# A nanobody against an NlpC/P60 peptidase from Trichomonas vaginalis

The surface covered by this nanobody was largely helical, with loops at its edges, and offered a mixture of charged, polar and hydrophobic side chains. It belonged to a clan CA, family C40 cysteine peptidase of the NlpC/P60 superfamily from Trichomonas vaginalis.

Target sequence: MFTILFSVAECGRHRHRNVEEKPVANTRGDDIWNVACSRLGCPYVWGATGPNQFDCSGLTQWAHRQVGINIPRVTYDQVRGGFETNGMRGDICCFYEPCSHVGICDGVGNYIHAPHSGDVVRISNYWVNVKQFRRYW

Starting nanobody (VHH, 115 residues): QVQLQESGGGLVQPGGSLRLSCAASGSIISLYFVGWYRQPPGKQREWVATILINGRTYYADSVKGRFAISRDNAKNTVYLQMNDLKPEDTAVYYCNAFSGGGDSWGQGTQVTVSS

Co-folded model of the target and the binder:
Amino acid sequence: MFTILFSVAECGRHRHRNVEEKPVANTRGDDIWNVACSRLGCPYVWGATGPNQFDCSGLTQWAHRQVGINIPRVTYDQVRGGFETNGMRGDICCFYEPCSHVGICDGVGNYIHAPHSGDVVRISNYWVNVKQFRRYW
Amino acid sequence: QVQLQESGGGLVQPGGSLRLSCAASGSIISLYFVGWYRQPPGKQREWVATILINGRTYYADSVKGRFAISRDNAKNTVYLQMNDLKPEDTAVYYCNAFSGGGDSWGQGTQVTVSS
């Protein structure tokens, strides 16, 4: 997807018409998700931590920092911190064993990530490949 | 791209207050978020505060309870109210705004807290 004109509130939810304007306040996880989505289209660069270039764990780290949470720099350490969950919006999703790739999940089967060199920050739907979820918020 | 200009820095005694302004060249309603960063002498730039499009605010632990970020959409301006200032708050303060197409930084404003 090259178009990044979605509002932050609609990131990853464009096709779902069961939209409920939530009377409940957004969680810090919602804020992490929305902040990460502001980076859609930014190039992948190994070792980059933002604000305009990222590797996978750099994106997760950068997004958490915008809401006041410091998390480790690398995937292996990120998967050891926080606490394990079943994957709510804003949780870190971890792929492969050992964890060599991370993203931020939306709670409904999608995640935003910086995939690899030659690619950009984008949303993917590999929920079944997630090995664990971590929450730092 | 929105253009940003910080103002309001200066010299202040410990315990004093300053209000920084970040004026935008266009509407700030559509920005995903605006952040304040600072660079203390000889140190790397560090995050201070964020205000999101939904109005929620977040602060670094070192400034929580003393600093307040706010926005005035009619004036296209984001503020950083800094109270109970300490010598360790001495830094160049930058505002930063993020939109769907990129980000913008101001040129910075110097804050010096010294007796």

Residues are numbered sequentially along each chain, without an antibody numbering scheme. All structures and binding outcomes here came from computation, and none was measured.

In the starting model, binder Leu52, Asn54, Arg56 and Tyr58 of CDR2 gathered around target Asp31. Binder Phe33 of CDR1 lay against target Val35, Ser38 and Trp62, while Phe98 of CDR3 rested on target Arg39 and Trp62. Binder Tyr37, Trp47 and Thr50 met target Gln66. Each variant was compared with the parent, meaning the best design up to that point, and all changes were in the binder.

## p.Tyr32Met/p.Arg56Thr

This variant ranked lower than the starting design, which remained the parent. Tyr32 in CDR1 had only grazed the target, whereas Arg56 in CDR2 had formed a salt bridge with target Asp31 and a hydrogen bond to the backbone of target Asn26. The variant could not be placed reliably. Threonine is short and uncharged, so losing the salt bridge was a plausible cause, although the changes were not separated.

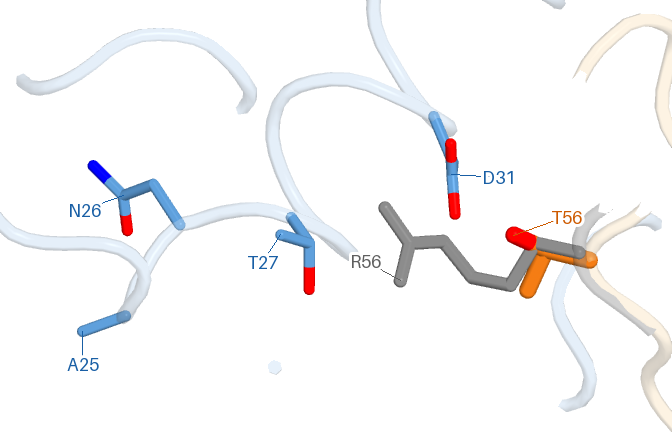
The p.Arg56Thr change near target Asn26, Thr27 and Asp31, with the old side chain gray, the new one orange and target residues blue. Here and below, any dashes link polar atoms that lie close in one sampled model; only those that persist from model to model count as bonds in the text.

## p.Tyr32Thr/p.Gly101Pro

The pair was predicted to be strongly beneficial and became the parent. Thr32 made no lasting contact, but Pro101 in CDR3 settled against target Gly41 and Cys42, where glycine had held nothing steadily. The pose shifted: binder Gly100 gained a backbone hydrogen bond to target Arg39, binder Trp105 reached target Pro51, and binder Asn54 lost its bond to target Asp31. Proline may have stiffened the loop in a useful shape, though neither change could be credited alone.

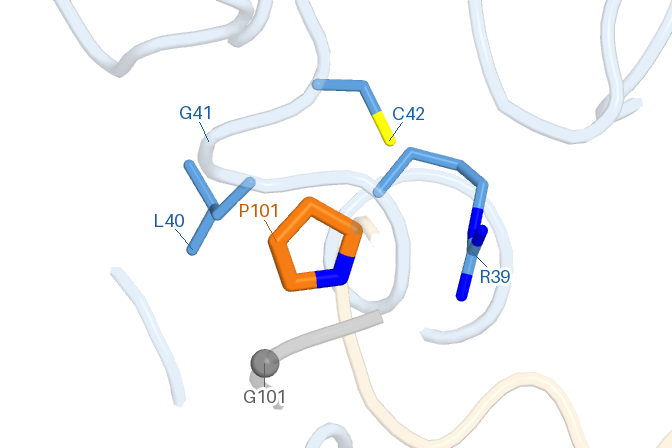
The p.Gly101Pro change beside target Arg39, Leu40, Gly41 and Cys42, with the old binder laid onto the new pose.

## p.Phe98Tyr

Weaker binding was predicted, and the parent was kept. Tyrosine preserved the packing of Phe98 against target Arg39, Pro51 and Trp62, but the backbone hydrogen bond to Arg39 disappeared. Accommodating the extra hydroxyl may have nudged this part of CDR3 out of position.

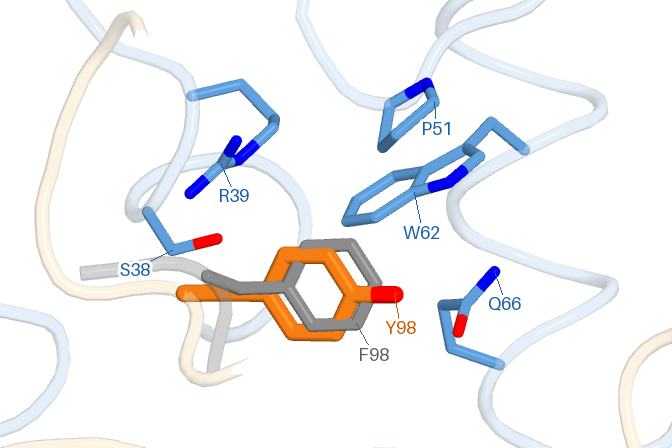
The p.Phe98Tyr change among target Ser38, Arg39, Pro51, Trp62 and Gln66.

## p.Phe33Leu/p.Asp103Tyr

These changes ranked far lower and were dropped. Binder Phe33 had covered target Val35, Ser38 and Trp62, and Asp103 in CDR3 had rested against target Asn52. No dependable pose emerged for the variant. Leucine may have covered the helical surface less well, or the bulky tyrosine may have crowded the loop.

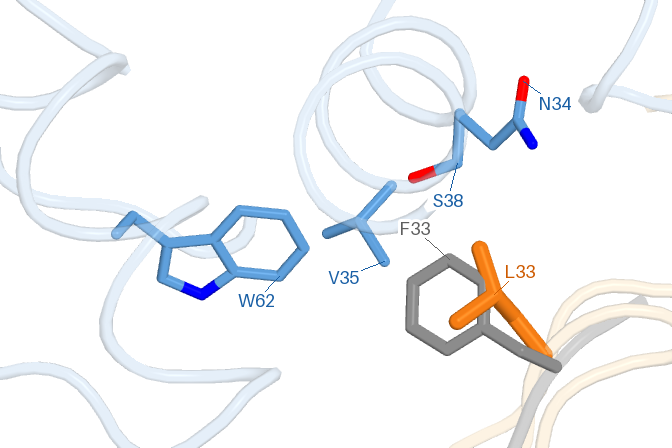
The p.Phe33Leu change near target Asn34, Val35, Ser38 and Trp62, with the variant laid onto the earlier design's pose.

## p.Leu31Gln/p.Tyr58Phe

The variant was predicted to bind much more weakly, so the parent stood. Binder position 31 in CDR1 had no stable contact as either residue. Phe58 still lay against target Arg28 and Val67, but lost the packing and hydrogen bond that tyrosine had made with target Asp31. The missing hydroxyl was the likelier cause, despite new bonds from binder Asn54 to target Asp31 and from the binder Asp103 backbone to target Asn52.

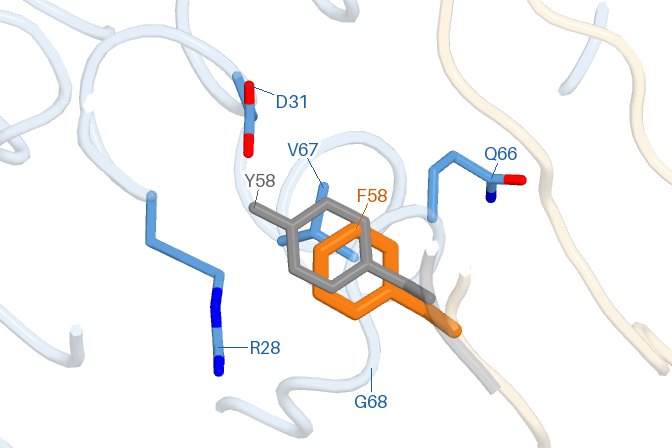
The p.Tyr58Phe change beside target Arg28, Asp31 and Val67.

## p.Leu52Phe

This change ranked far higher and was carried forward. Leucine in CDR2 had touched only target Asp31, whereas phenylalanine also reached target Val35 and Val67. The larger ring probably buried hydrophobic surface that leucine had left uncovered. Nearby, binder Thr32 gained contact with target Asn34, while binder Phe33 lost contact with target Trp62.

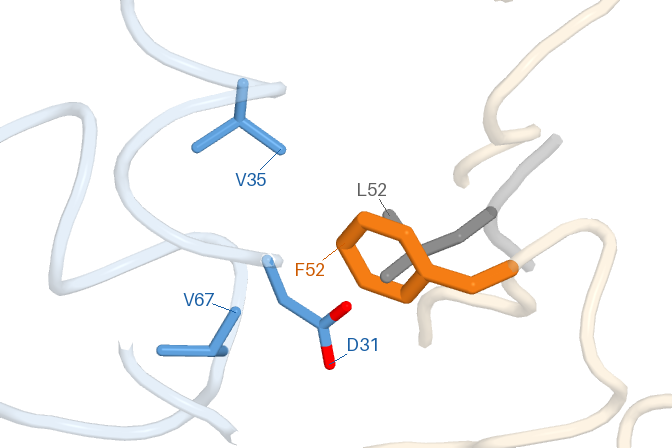
The p.Leu52Phe change against target Asp31, Val35 and Val67.

## p.Phe98Ile

Isoleucine was predicted to be strongly deleterious and was not retained. It kept the backbone hydrogen bond to target Arg39 and the packing on Arg39 and Trp62, but no longer reached target Pro51. Hydrophobicity alone was apparently insufficient, perhaps because a short, branched side chain could not span the site as a flat ring did.

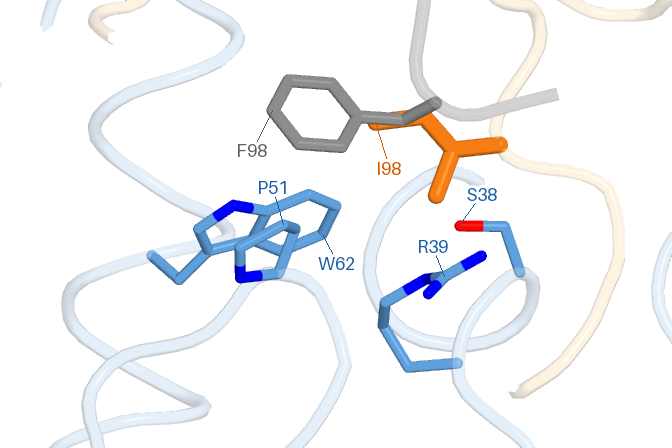
The p.Phe98Ile change among target Ser38, Arg39, Pro51 and Trp62.

## p.Phe52Leu/p.Pro101Val

The combination ranked far below the parent, which stayed in place. Restoring leucine gave up the contacts with target Val35 and Val67, and binder Thr32 left target Asn34 as the pose shifted. Val101 touched target Cys42, whereas Pro101 had no steady contact in this parent's model. The result agreed with the earlier advantage of Phe52 over leucine, although removing proline may also have mattered.

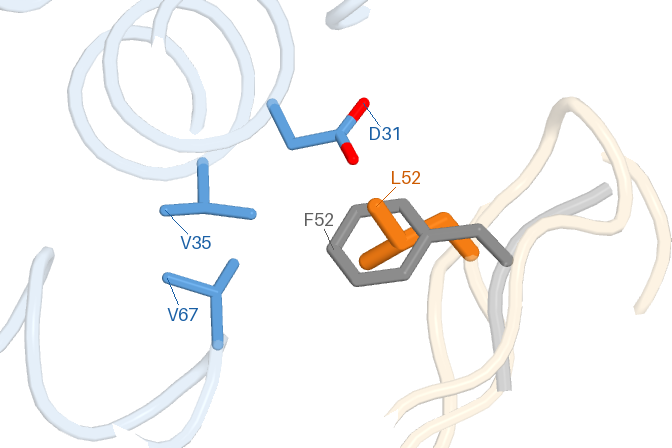
The p.Phe52Leu change beside target Asp31, Val35 and Val67.

## p.Ser99Asn/p.Gly102Ser

These CDR3 changes were predicted to be neutral, and the parent was unchanged. Asn99 brushed target Arg39, where serine had made no steady contact, and Ser102 skimmed target Asn52 much as glycine had. Binder Asp103 gained a salt bridge with target Arg39 and a backbone hydrogen bond to target Asn52. The contacts did not explain why these additions brought no clear gain.

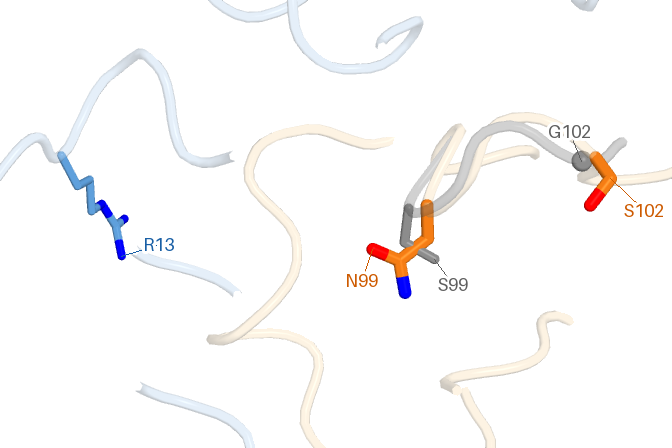
The p.Ser99Asn/p.Gly102Ser changes, with target Arg13 drawn.

## p.Phe52Trp/p.Pro101Gln

Much weaker binding was predicted for this pair, which was discarded. Binder Phe52 had fitted against target Asp31, Val35 and Val67, but the variant had no trustworthy pose. Tryptophan may have been too large for that space, and glutamine may have loosened CDR3. Their effects could not be told apart.

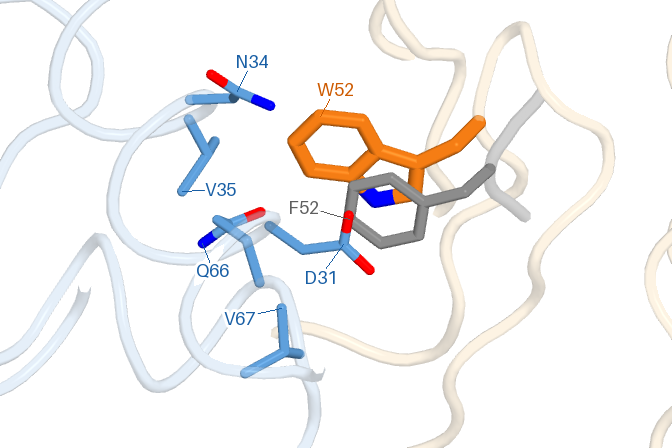
The p.Phe52Trp change among target Asp31, Asn34, Val35, Gln66 and Val67.

## p.Tyr58Arg

On its own, this change ranked far lower and was rejected. Tyrosine had packed against target Arg28, Asp31 and Val67 while hydrogen bonding to Asp31, and with arginine the complex could not be modelled confidently. Although arginine can pair with aspartate, here it would have replaced a rigid ring with a flexible positive side chain near target Arg28 and binder Arg56. Together with the Phe58 variant, this suggested that both ring and hydroxyl were useful.

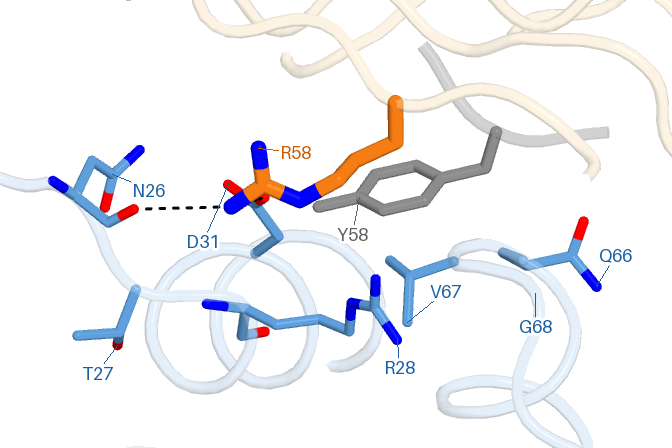
The p.Tyr58Arg change near target Arg28, Asp31 and Val67.

## p.Phe52Asn/p.Phe98Tyr

The two changes were predicted to be strongly deleterious, leaving the parent as it was. Asn52 of the binder hydrogen bonded to target Asp31 but abandoned target Val35 and Val67. Tyr98 left target Arg39, Pro51 and Trp62, instead touching Val35 and bonding to Gln66. Binder Thr32 lost its contact, Phe33 rearranged, and Asp103 gained a salt bridge with target Arg39. The new polar interactions apparently could not replace the lost packing.

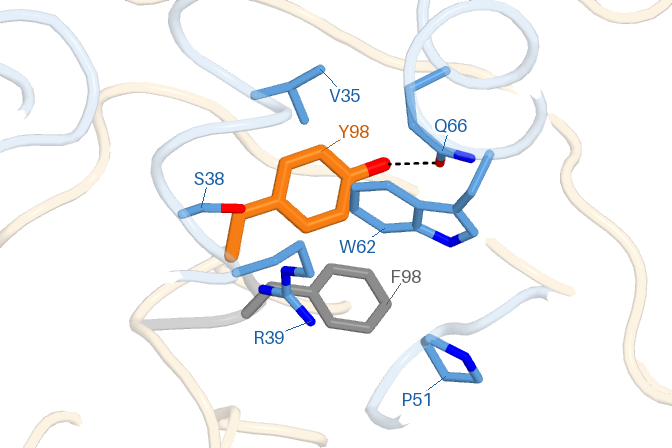
The p.Phe98Tyr change amid target Val35, Arg39, Pro51, Trp62 and Gln66.

## p.Thr50Val/p.Arg56Val

This variant ranked far lower and was set aside, with no reliable pose. Binder Thr50 had hydrogen bonded to the backbone of target Gln66. Binder Arg56 had bonded to target Asn26 and Thr27 and formed the salt bridge with Asp31. A valine side chain can make none of these bonds, so either substitution could have undermined CDR2.

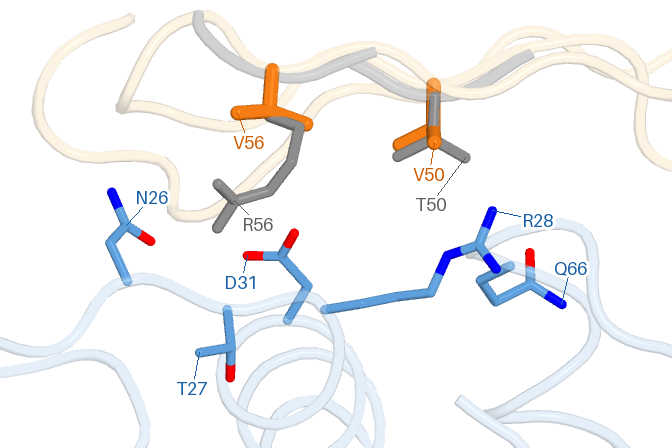
The p.Thr50Val/p.Arg56Val changes near target Asn26, Thr27, Asp31 and Gln66, with the variant laid onto the earlier design's pose.

## p.Phe52Met/p.Gly100Lys

The variant was predicted to bind more tightly and became the parent. Met52 kept the packing on target Asp31 and Val35, though not Val67. Lys100 made a backbone hydrogen bond to target Arg39, which glycine had only grazed in the preceding parent. The backbones of binder Gly102 and Asp103 also bonded to target Asn52, while binder Phe33 lost target Ser38. Since the lysine bonded through its backbone, any benefit from it may have reflected loop shape more than charge, but neither change was tested alone.

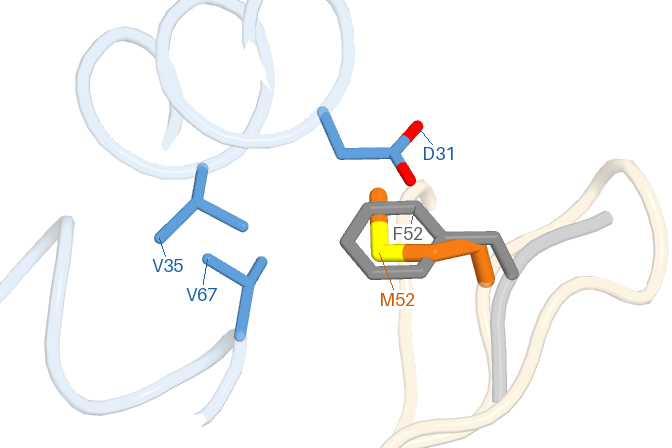
The p.Phe52Met change against target Asp31, Val35 and Val67.

## p.Met52His/p.Phe98Gln

A much lower ranking followed, and the parent was retained. Binder Met52 had covered target Asp31 and Val35, and Phe98 had spanned target Arg39, Pro51 and Trp62. With more polar residues at both positions, no convincing pose was found. Loss of hydrophobic packing at either site was a reasonable explanation.

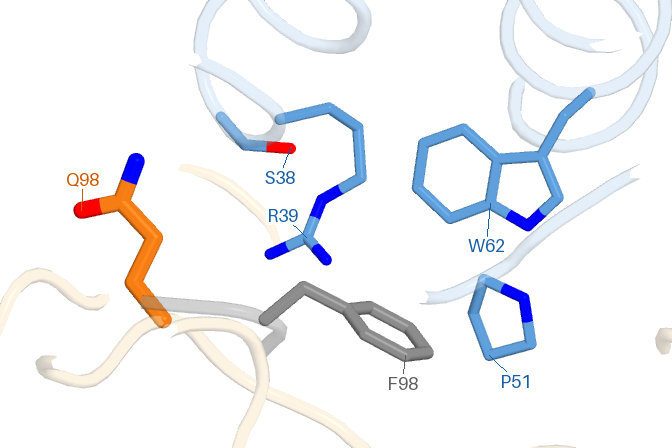
The p.Phe98Gln change near target Ser38, Arg39, Pro51 and Trp62, with the variant laid onto the earlier design's pose.

## p.Phe98Ile

In the Met52/Lys100 parent, this change was predicted to weaken binding greatly and was not kept. Isoleucine preserved the backbone bond to target Arg39 but packed only on Trp62, losing its packing on Arg39 and Pro51. Binder Phe33 gained target Asn34 and Ser38, while Thr32 and Pro101 lost target Asn34 and Gly41, respectively. The preference for phenylalanine thus held in a different background.

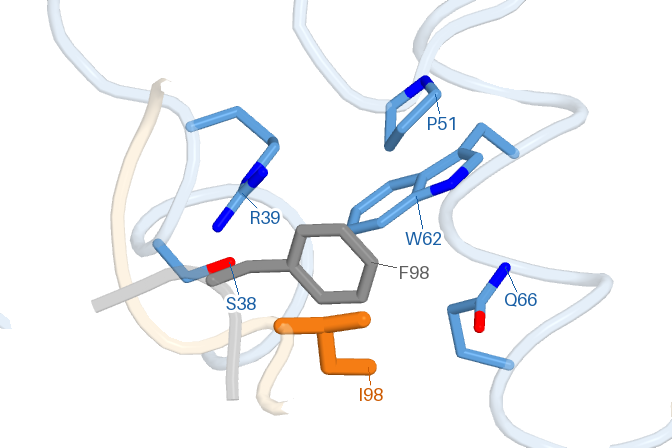
The p.Phe98Ile change among target Ser38, Arg39, Pro51, Trp62 and Gln66.

## The resulting design

The best design carried p.Tyr32Thr/p.Phe52Met/p.Gly100Lys/p.Gly101Pro, where position 52 had begun as leucine. It ranked far higher than the start, and its interface was predicted with confidence.

Final sequence: QVQLQESGGGLVQPGGSLRLSCAASGSIISLTFVGWYRQPPGKQREWVATIMINGRTYYADSVKGRFAISRDNAKNTVYLQMNDLKPEDTAVYYCNAFSKPGDSWGQGTQVTVSS

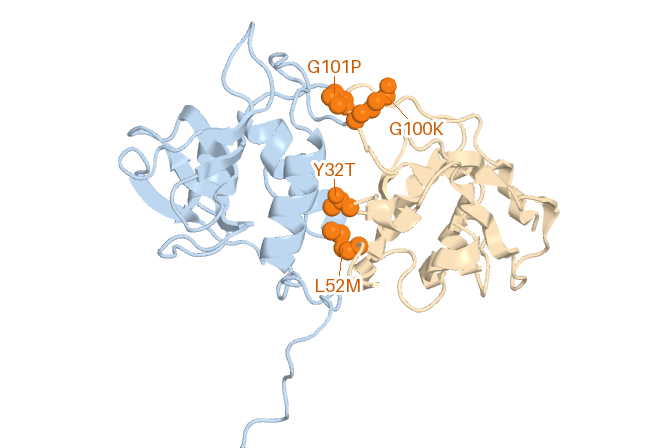
The whole final complex, with the target pale blue, the binder pale orange and side chains that differ from the start as orange spheres.

## What the predictions favored at this surface

The predictions favored phenylalanine at binder position 98, the only residue tried there that both reached target Pro51 and kept the backbone bond to Arg39. At binder position 52 they favored a hydrophobic side chain able to reach target Val35, either phenylalanine or, alongside Lys100, methionine. Around target Asp31 they favored the charge of binder Arg56 and the ring and hydroxyl of Tyr58.

The preferred CDR3 contained Lys100 and Pro101, lay against target Gly41 and Cys42, and made backbone bonds to target Arg39 and Asn52. Binder Phe33 on target Val35 and Thr50 on target Gln66 also appeared worth keeping, although they, like Arg56, were changed only in pairs. Framework Tyr37 and Trp47 stayed in contact with target Gln66 and were never varied.

The clearest changes to avoid were tyrosine or isoleucine at binder position 98, arginine at 58 and a return to leucine at 52. Paired changes also argued against tryptophan, asparagine or histidine at 52, and against stripping CDR2 of its hydrogen bonding groups. Extra polar contacts were not predicted to compensate for lost hydrophobic packing.